User: The target is a DUF317 domain-containing protein from Halovenus.
Target sequence: MSTHSTENAGAARLPDVVPFELTHATQLSWELGTRVVDDEEATVHSSWEHGTTAWTLTIHDVTSNTVVFCLRTPVDRERFYGATNGEAESALDALGEDASWQRTN
Starting binder sequence: SKLKEKIEKLIRQIKEIIEEKADDIDEDLLNSAYAAYYLLSKIVEKSDDLSEDEKEELIESLKDFKEFLEEQ

Predicted structure:
């Protein structure tokens, strides 16, 4: 399913179920986000699912210094956020400490 | 093309945020801007939807963007 979103630089607005913030992340439109994560050189670092909702989160390694978060809503919409490796490390710590999120890979 | 316009718009948005912060820019904001630079550079390199002329223009725009970030 294709969804259209506008690119947005600045603070990311994440749902309350997500246990971390992306203060300076760049939200990518679906068109830009899918191109980045479907690239042959990109790899999935980790996939996570929320235990009591249908939210899922995939973290993609894209460059040596950059990741893309793909947050999938319960109605199957994808939101893409570009971020640094440092933000990814913080997100992983928060996810690992939150009993509601489980790694699926 | 539509892809070129999206890329240029994002570069402009990031530059505007950085310029508004002026002397108050922090390292996290600058690192996020570099992350966007690297992601956009990869899209331009790999895209089949950009003509060679569009790629050349975007490469120059990204070079200017990187130089802008290096001045901060």
């Amino acid at each position: 399913m294709s969804t259209h979103s506008t690119e947005n630089a600045g603070a990311a607005r994440l749902p309350d179920v997500v246990p971390f913030e992306l203060t300076h992340a760049t939200q990518l439109s679906w068109e830009l986000g899918t191109r980045v994560v479907d690239d042959e050189e990109a790899t999935v670092h980790s996939s996570w699912e929320h235990g009591t909702t249908a939210w899922t989160l995939t973290i993609h390694d894209v460059t040596s210094n950059t990741v893309v978060f793909c947050l999938r809503t319960p109605v199957d919409r994808e939101r893409f956020y570009g971020a640094t490796n440092g933000e990814a490390e913080s997100a992983l710590d928060a996810l690992g400490e939150d009993a509601s999120w489980q790694r699926t890979n | 093309s539509k892809l070129k316009e999206k890329i240029e718009k994002l570069i402009r948005q990031i530059k505007e945020i950085i310029e508004e912060k002026a002397d108050d820019i922090d390292e996290d904001l600058l690192n996020s801007a570099y992350a966007a630079y690297y992601l956009l550079s990869k899209i331009v390199e790999k895209s089949d939807d950009l003509s060679e002329d569009e790629k050349e223009e975007l490469i120059e725009s990204l070079k200017d963007f990187k130089e802008f970030l290096e001045e901060q």
Each effect discussed here rests on how a structure prediction model scores the interface, so structures and outcomes alike are computed, not measured. The first variant is S32N, in the binder's helix 2. How does it fare?

Model: It ranks higher than the start and becomes the best design so far. Ser32 touches target His24 and its side chain hydrogen-bonds to that residue's backbone. Asn32 still rests against His24, but the modelled bond is gone. The contacts therefore don't explain the gain; Asn is simply larger while staying polar.

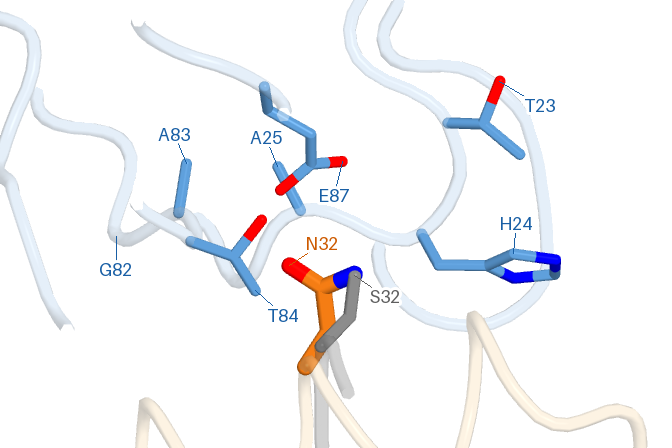
S32N, with the old side chain in gray, the new one in orange and target residues including His24, Gly82 and Glu87 in blue. The close-ups each come from a single predicted structure, whose polar contacts are dashed; the text goes by what most predictions agree on, which may be fewer bonds.

User: Next comes E5M + I14V + I17L, all in helix 1. What does that do?

Model: The variant ranks lower, so the S32N design stays. Residue 5 has no lasting target contact before or after. Ile14 lightly meets target Asn8 and Thr26, while Val14 only grazes Ala9. Ile17 sits on Asn8 and Ala9; Leu17 keeps only Ala9. Slightly thinner contact may contribute, but the three swaps can't be separated.

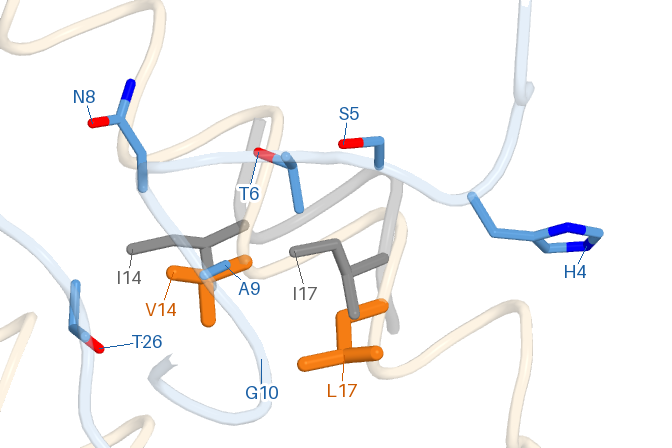
I14V and I17L, drawn with target residues including Asn8, Ala9 and Thr26.

User: What about L10E, also in helix 1?

Model: It is predicted to bind far more weakly and is dropped. Leu10 lies against target Thr26. Glu10 instead lies against Leu28 and Leu32, and a charged acid is probably a poor match for two greasy side chains. Ile14 gains Thr26 and Asn32 gains Ala25, but neither makes up for it.

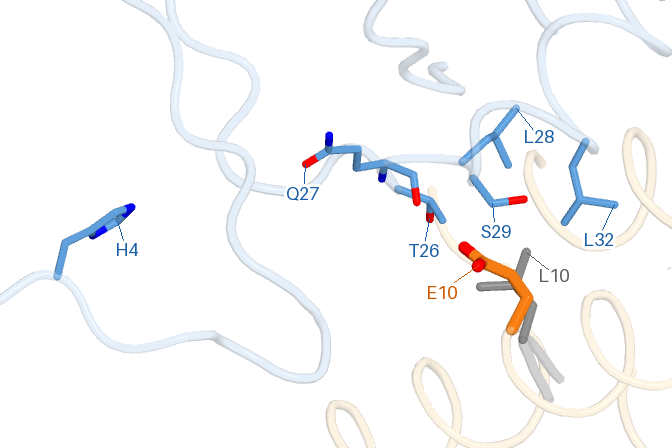
L10E, drawn with target residues including Thr26, Leu28 and Leu32.

User: And A36H, in the middle of helix 2?

Model: This swap is expected to help, and it joins S32N in the best design so far. Ala36 touches target Thr26; His36 touches Thr26 and Gly82, probably because its larger side chain covers more surface. Nearby, Leu10 gains Leu32, while Ala35 gains Thr84 and a backbone hydrogen bond to Thr66. In exchange, Ile17 loses Ala9, and Leu39 loses Val62 and Val68.

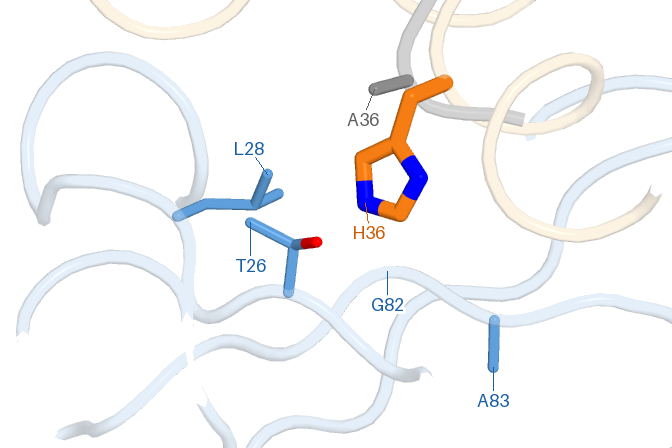
A36H, drawn with target residues Thr26, Leu28, Gly82 and Ala83.

User: How does E16K in helix 1 change things?

Model: Hardly at all: it ranks level with the best design so far and isn't carried forward. Neither Glu16 nor Lys16 holds a lasting target contact, so reversing the charge here probably matters little. Neighboring Ile17 does regain target Ala9.

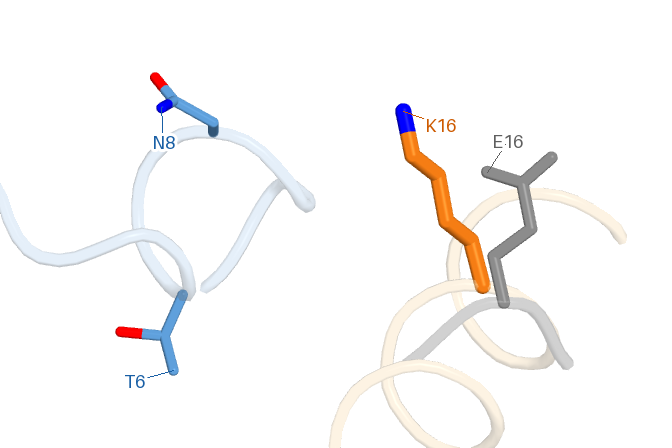
E16K, drawn with target residues Thr6 and Asn8.

User: Now K6Q + L29F + L39A, one swap in helix 1 and two in helix 2. What is predicted?

Model: A large drop, so the best design is unchanged. Before the swaps, Lys6 rests on target Leu32, Leu29 on His24, and Leu39 on Val36 and Thr66. Afterward the complex isn't predicted reliably enough to read new contacts. Cutting Leu39 back to Ala removes greasy bulk, a plausible cause, but nothing here isolates it from the other two.

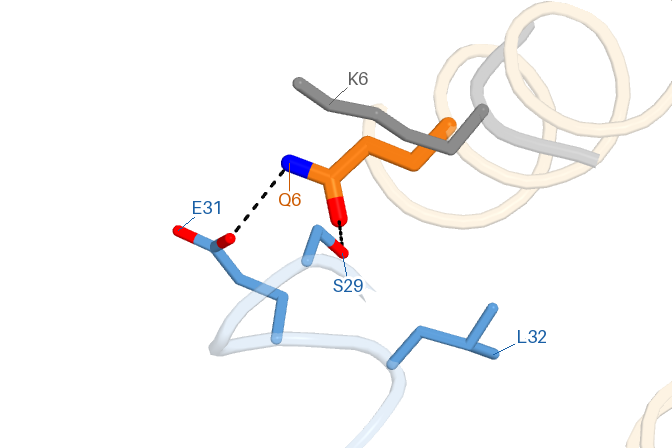
K6Q, drawn with target residues Ser29, Glu31 and Leu32.

User: What happens with L29I alone, at the start of helix 2?

Model: It ranks lower and is set aside. Leu29 and Ile29 both sit against target His24, so the contacts don't explain the loss. The two side chains are equally greasy and differ only in shape, which may be what counts.

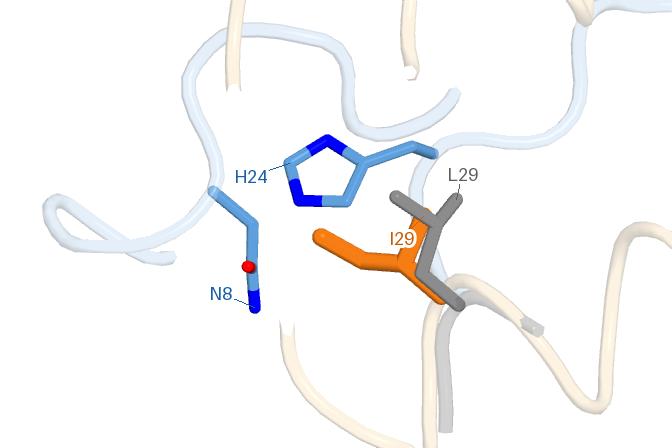
L29I, drawn with target residues Asn8 and His24.

User: I43F + K46Y + S47Y puts three aromatic residues around the end of helix 2. How does it do?

Model: It is expected to hurt badly, and the best design stands. Ile43 rests on target Val36, Lys46 forms salt bridges with Asp39 and Glu41, and Ser47 only grazes Arg35. No dependable placement emerges for the new side chains. Three bulky rings may be hard to fit together, but which swap does the damage is unknown.

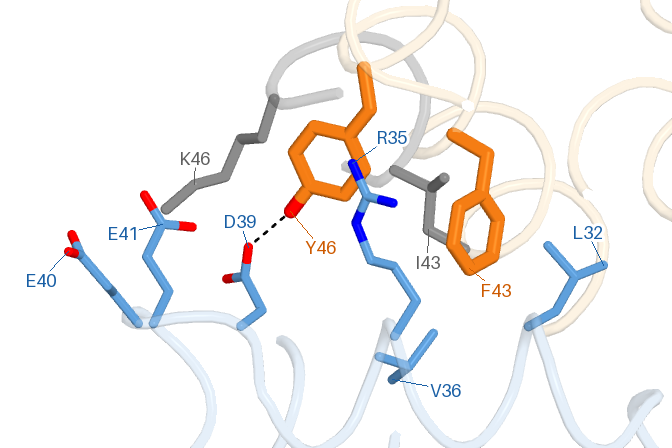
I43F and K46Y, drawn with target residues including Arg35, Val36, Asp39 and Glu41.

User: And D26N + L39E + K46M, which spans the loop before helix 2 and the helix itself?

Model: This one also ranks far lower and goes no further. Asp26 only brushes target His24, Leu39 covers Val36 and Thr66, and Lys46 pairs with Asp39 and Glu41. The new contacts can't be read with confidence. An acid at 39, where a greasy side chain had met Val36, is a reasonable suspect, though the other swaps may share the blame.

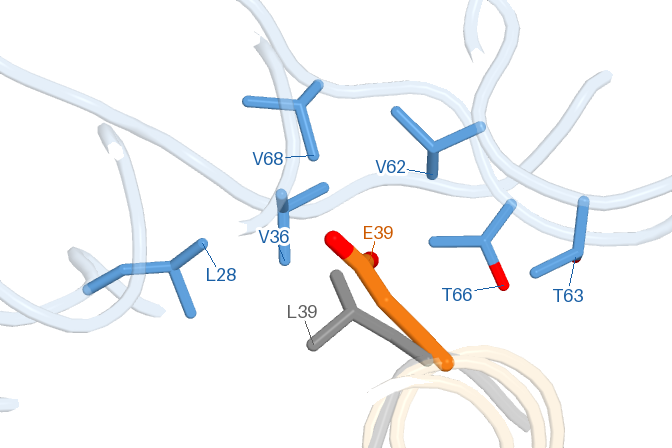
L39E, laid onto the earlier design's pose, with target residues including Val36, Thr66 and Val68.

User: What if position 32 changes again, with N32Q?

Model: It is predicted to bind far more weakly, so Asn32 stays. In the present best design, Asn32's side chain hydrogen-bonds to the backbone of target His24 and to Glu87. Gln32 still touches His24 but makes neither bond; its extra length may carry the same amide group out of place. Ala35 also loses its contacts with Thr66 and Thr84, and Tyr38 loses Asn65. New contacts from Leu39 to Val62 and Val68, and from Leu40 to Leu32, don't compensate.

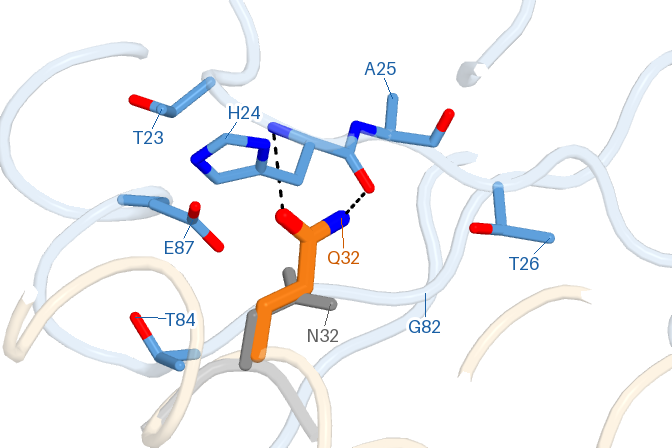
N32Q, drawn with target residues including His24, Gly82 and Glu87.

User: Back in helix 1, what does Q13L do?

Model: It ranks far lower and is not kept. Gln13 has no lasting target contact, while Leu13 lightly touches Ala9, Gly10 and Thr26. Those small additions don't explain so large a loss. Trading a polar side chain for a greasy one without burying it firmly may be part of the cost.

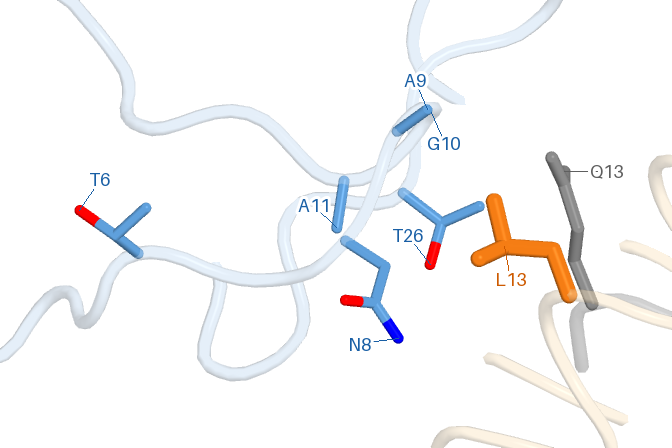
Q13L, drawn with target residues including Ala9, Gly10 and Thr26.

User: And Y38N in helix 2?

Model: The swap is expected to hurt, so Tyr38 remains for now. Tyr38 lies against target Asn65; Asn38 hydrogen-bonds to that same residue. The shorter side chain probably covers less surface than the ring did. Lys42 also loses Thr63. Elsewhere there are gains: Lys6 meets Ser29, Ile7 meets Leu32, and His36's side chain bonds to the backbone of Gly82.

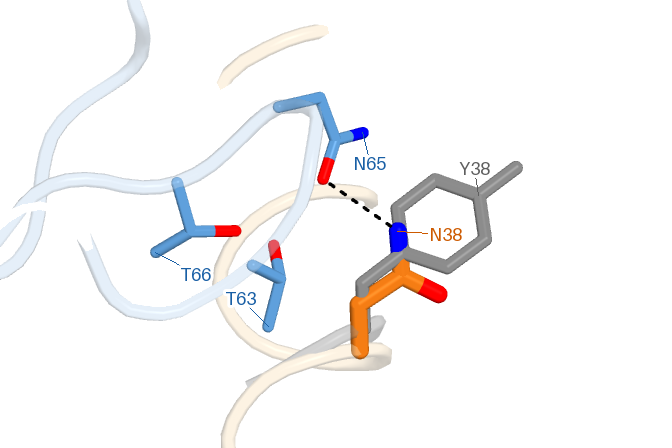
Y38N, drawn with target residues Thr63, Asn65 and Thr66.

User: L10I is a subtler change at position 10. What does it do?

Model: It causes a large predicted loss despite its modest chemistry, and Leu10 stays. Leu10 sits firmly on target Leu28 and Leu32, whereas Ile10 makes only light contacts from Thr26 through Ser29 and with Leu32. The branched shape seems to fit less well. Ile7 and Ile43 both gain Leu32, but Lys42 loses contact with Glu41 and Thr63.

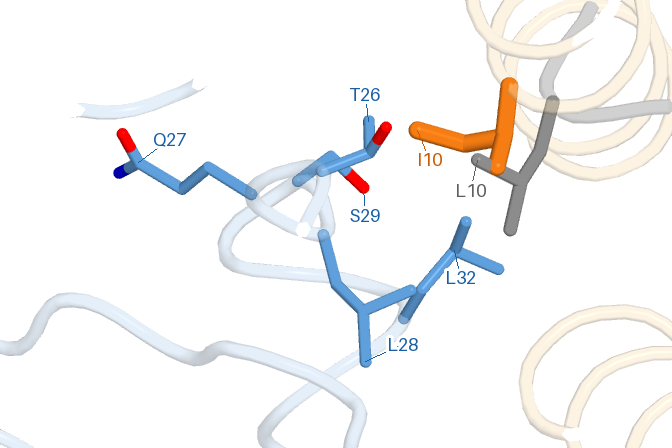
L10I, drawn with target residues including Thr26, Leu28 and Leu32.

User: How about L3F + I7V + K42A, across both helices?

Model: It ranks far lower and is discarded. Phe3 keeps target Arg35 and adds Leu32, and residue 7 lightly touches Leu32 either way. The visible loss is at 42: Lys42 makes salt bridges with Asp39 and Glu41 and a side-chain hydrogen bond to the backbone of Val62, while Ala42 just grazes Thr63. Losing a positive charge beside two acids is the likeliest reason, though the swaps weren't tried singly.

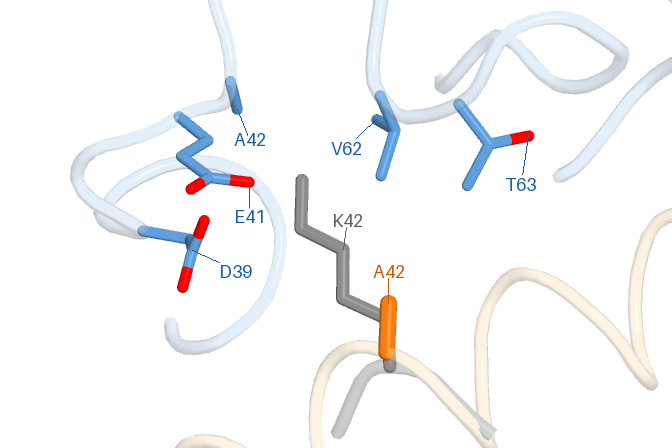
K42A, drawn with target residues including Asp39, Glu41, Val62 and Thr63.

User: Then Y38E + L39I + K46D, all in helix 2. What is the result?

Model: It ranks higher, and all three swaps join S32N and A36H in the best design so far. Tyr38's contact with target Asn65 gives way to a Glu38 hydrogen bond to Thr63 and contact with Thr66. Ile39 gives up Val36 but keeps Thr66 and adds Val68 and Gly82. Asp46 looks unfavorable by itself: it replaces Lys46's salt bridges with a negative charge near Asp39 and Glu41. The new contacts at 38 and 39 may outweigh that, but the credit can't be divided. Asn32 also shifts, trading its contact with His24 for a side-chain bond to Gly82's backbone.

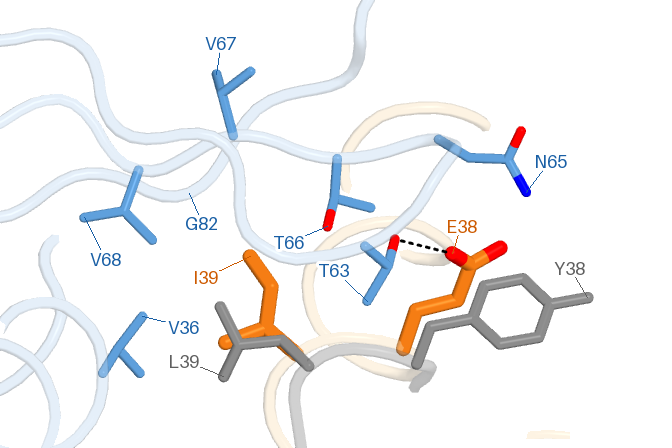
Y38E and L39I, drawn with target residues including Thr63, Thr66, Val68 and Gly82.

User: On that design, what does L10K do?

Model: It makes almost no difference, so Leu10 is retained. Leu10 rests on target Leu32. Lys10 instead lies along Leu28 and hydrogen-bonds to Thr26 and to the backbone of Gln27. Those polar bonds probably offset the lost greasy contact, along with two losses nearby: Ile14's contact with Thr26 and His36's bond to Gly82's backbone.

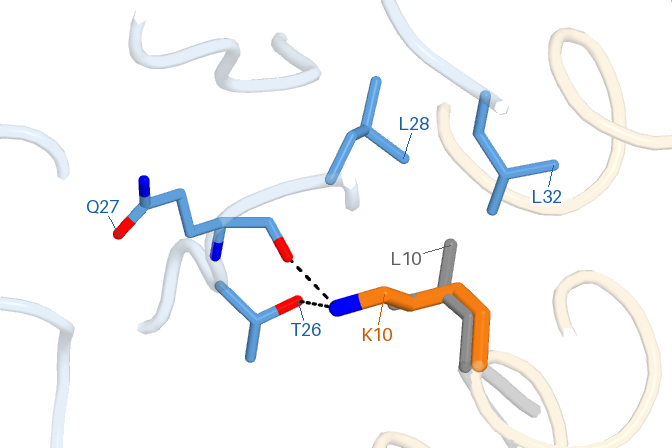
L10K, drawn with target residues Thr26, Gln27, Leu28 and Leu32.

User: And D49E, in the loop after helix 2?

Model: It comes out about even and isn't adopted. Both acids form a salt bridge with target Arg35, and keeping the charge likely keeps the effect. Glu49 also lies against Arg35, while Ile43 loses its contact there.

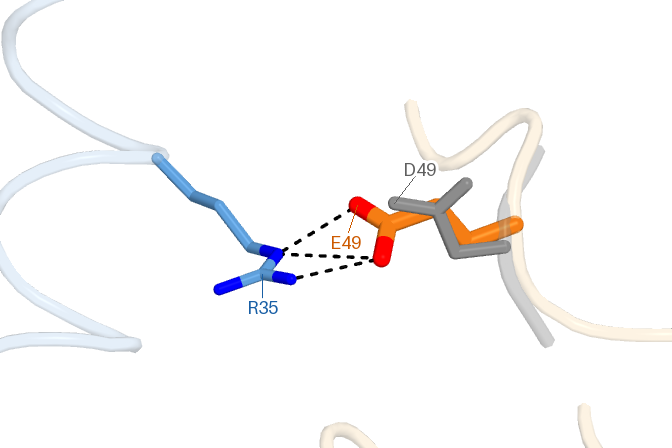
D49E, drawn with target residue Arg35.

User: What about K6N + L10V + S47L?

Model: It is predicted to bind far more weakly, and the best design doesn't change. Lys6 has a salt bridge with target Glu31 and touches Leu32, Leu10 rests on Leu32, and Ser47 grazes Arg35. All three replacements lack lasting contacts, and the whole binder shifts on the target. Losing Lys6's charge and Leu10's bulk may loosen helix 1, but the swaps can't be told apart.

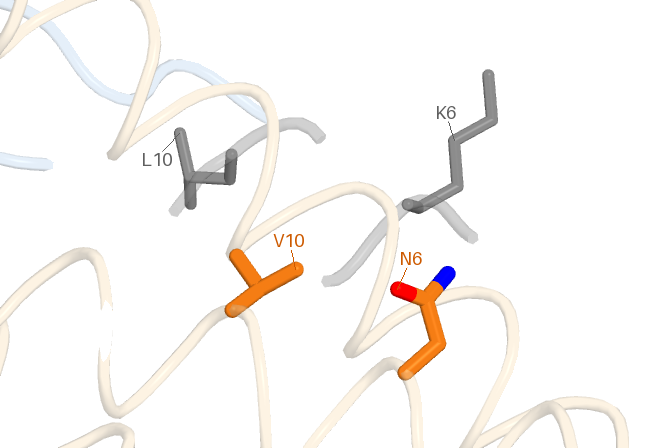
K6N and L10V, with the old binder laid onto the new pose and no target residue close enough to be drawn.

User: Which design ends up best overall?

Model: The one carrying S32N, A36H, Y38E, L39I and K46D, which ranks far higher than the start.
Final binder sequence: SKLKEKIEKLIRQIKEIIEEKADDIDEDLLNNAYAHYEILSKIVEDSDDLSEDEKEELIESLKDFKEFLEEQ

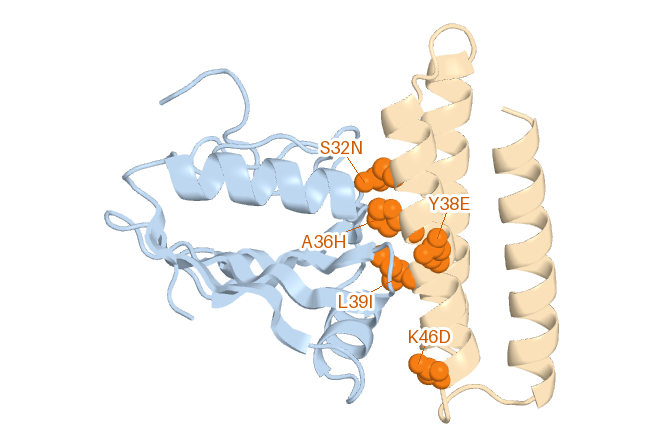
The whole final complex, with the target in pale blue, the binder in pale orange and the side chains that differ from the start as orange spheres.

User: So what does this target want from a binder?

Model: The predictions favor two helices with a greasy core and matched charges around it. Ile7, Leu10 and Ile43 gather on target Leu32, and Ile39 covers Thr66, Val68 and Gly82. At 10, Leu is favored over Ile or Glu, while Lys is tolerated. At 29, Leu is favored over Ile against His24.

In helix 2, position 32 wants a polar side chain of the right length: Asn ranks above both Ser and Gln, and in the final model it bonds to Gly82's backbone and to Glu87. His36 reaches Thr26 and Gly82 and is favored over Ala.

For charge, Lys2 and Lys6 face Glu31, Lys42 faces Asp39 and Glu41, and an acid at 49 pairs with Arg35. The cases for Lys6 and Lys42 rest on combined swaps, so they are suggestive only. The same doubt covers Glu38, Ile39 and Asp46, which arrived together; Asp46 sits near target acids and shouldn't be taken as a lesson by itself.

Best avoided are an acid at 10, Gln at 32 and Leu at 13. Ala or Glu at 39 also looks risky, though each was tried only alongside other swaps. Position 16, which has no lasting contact, seems free to vary.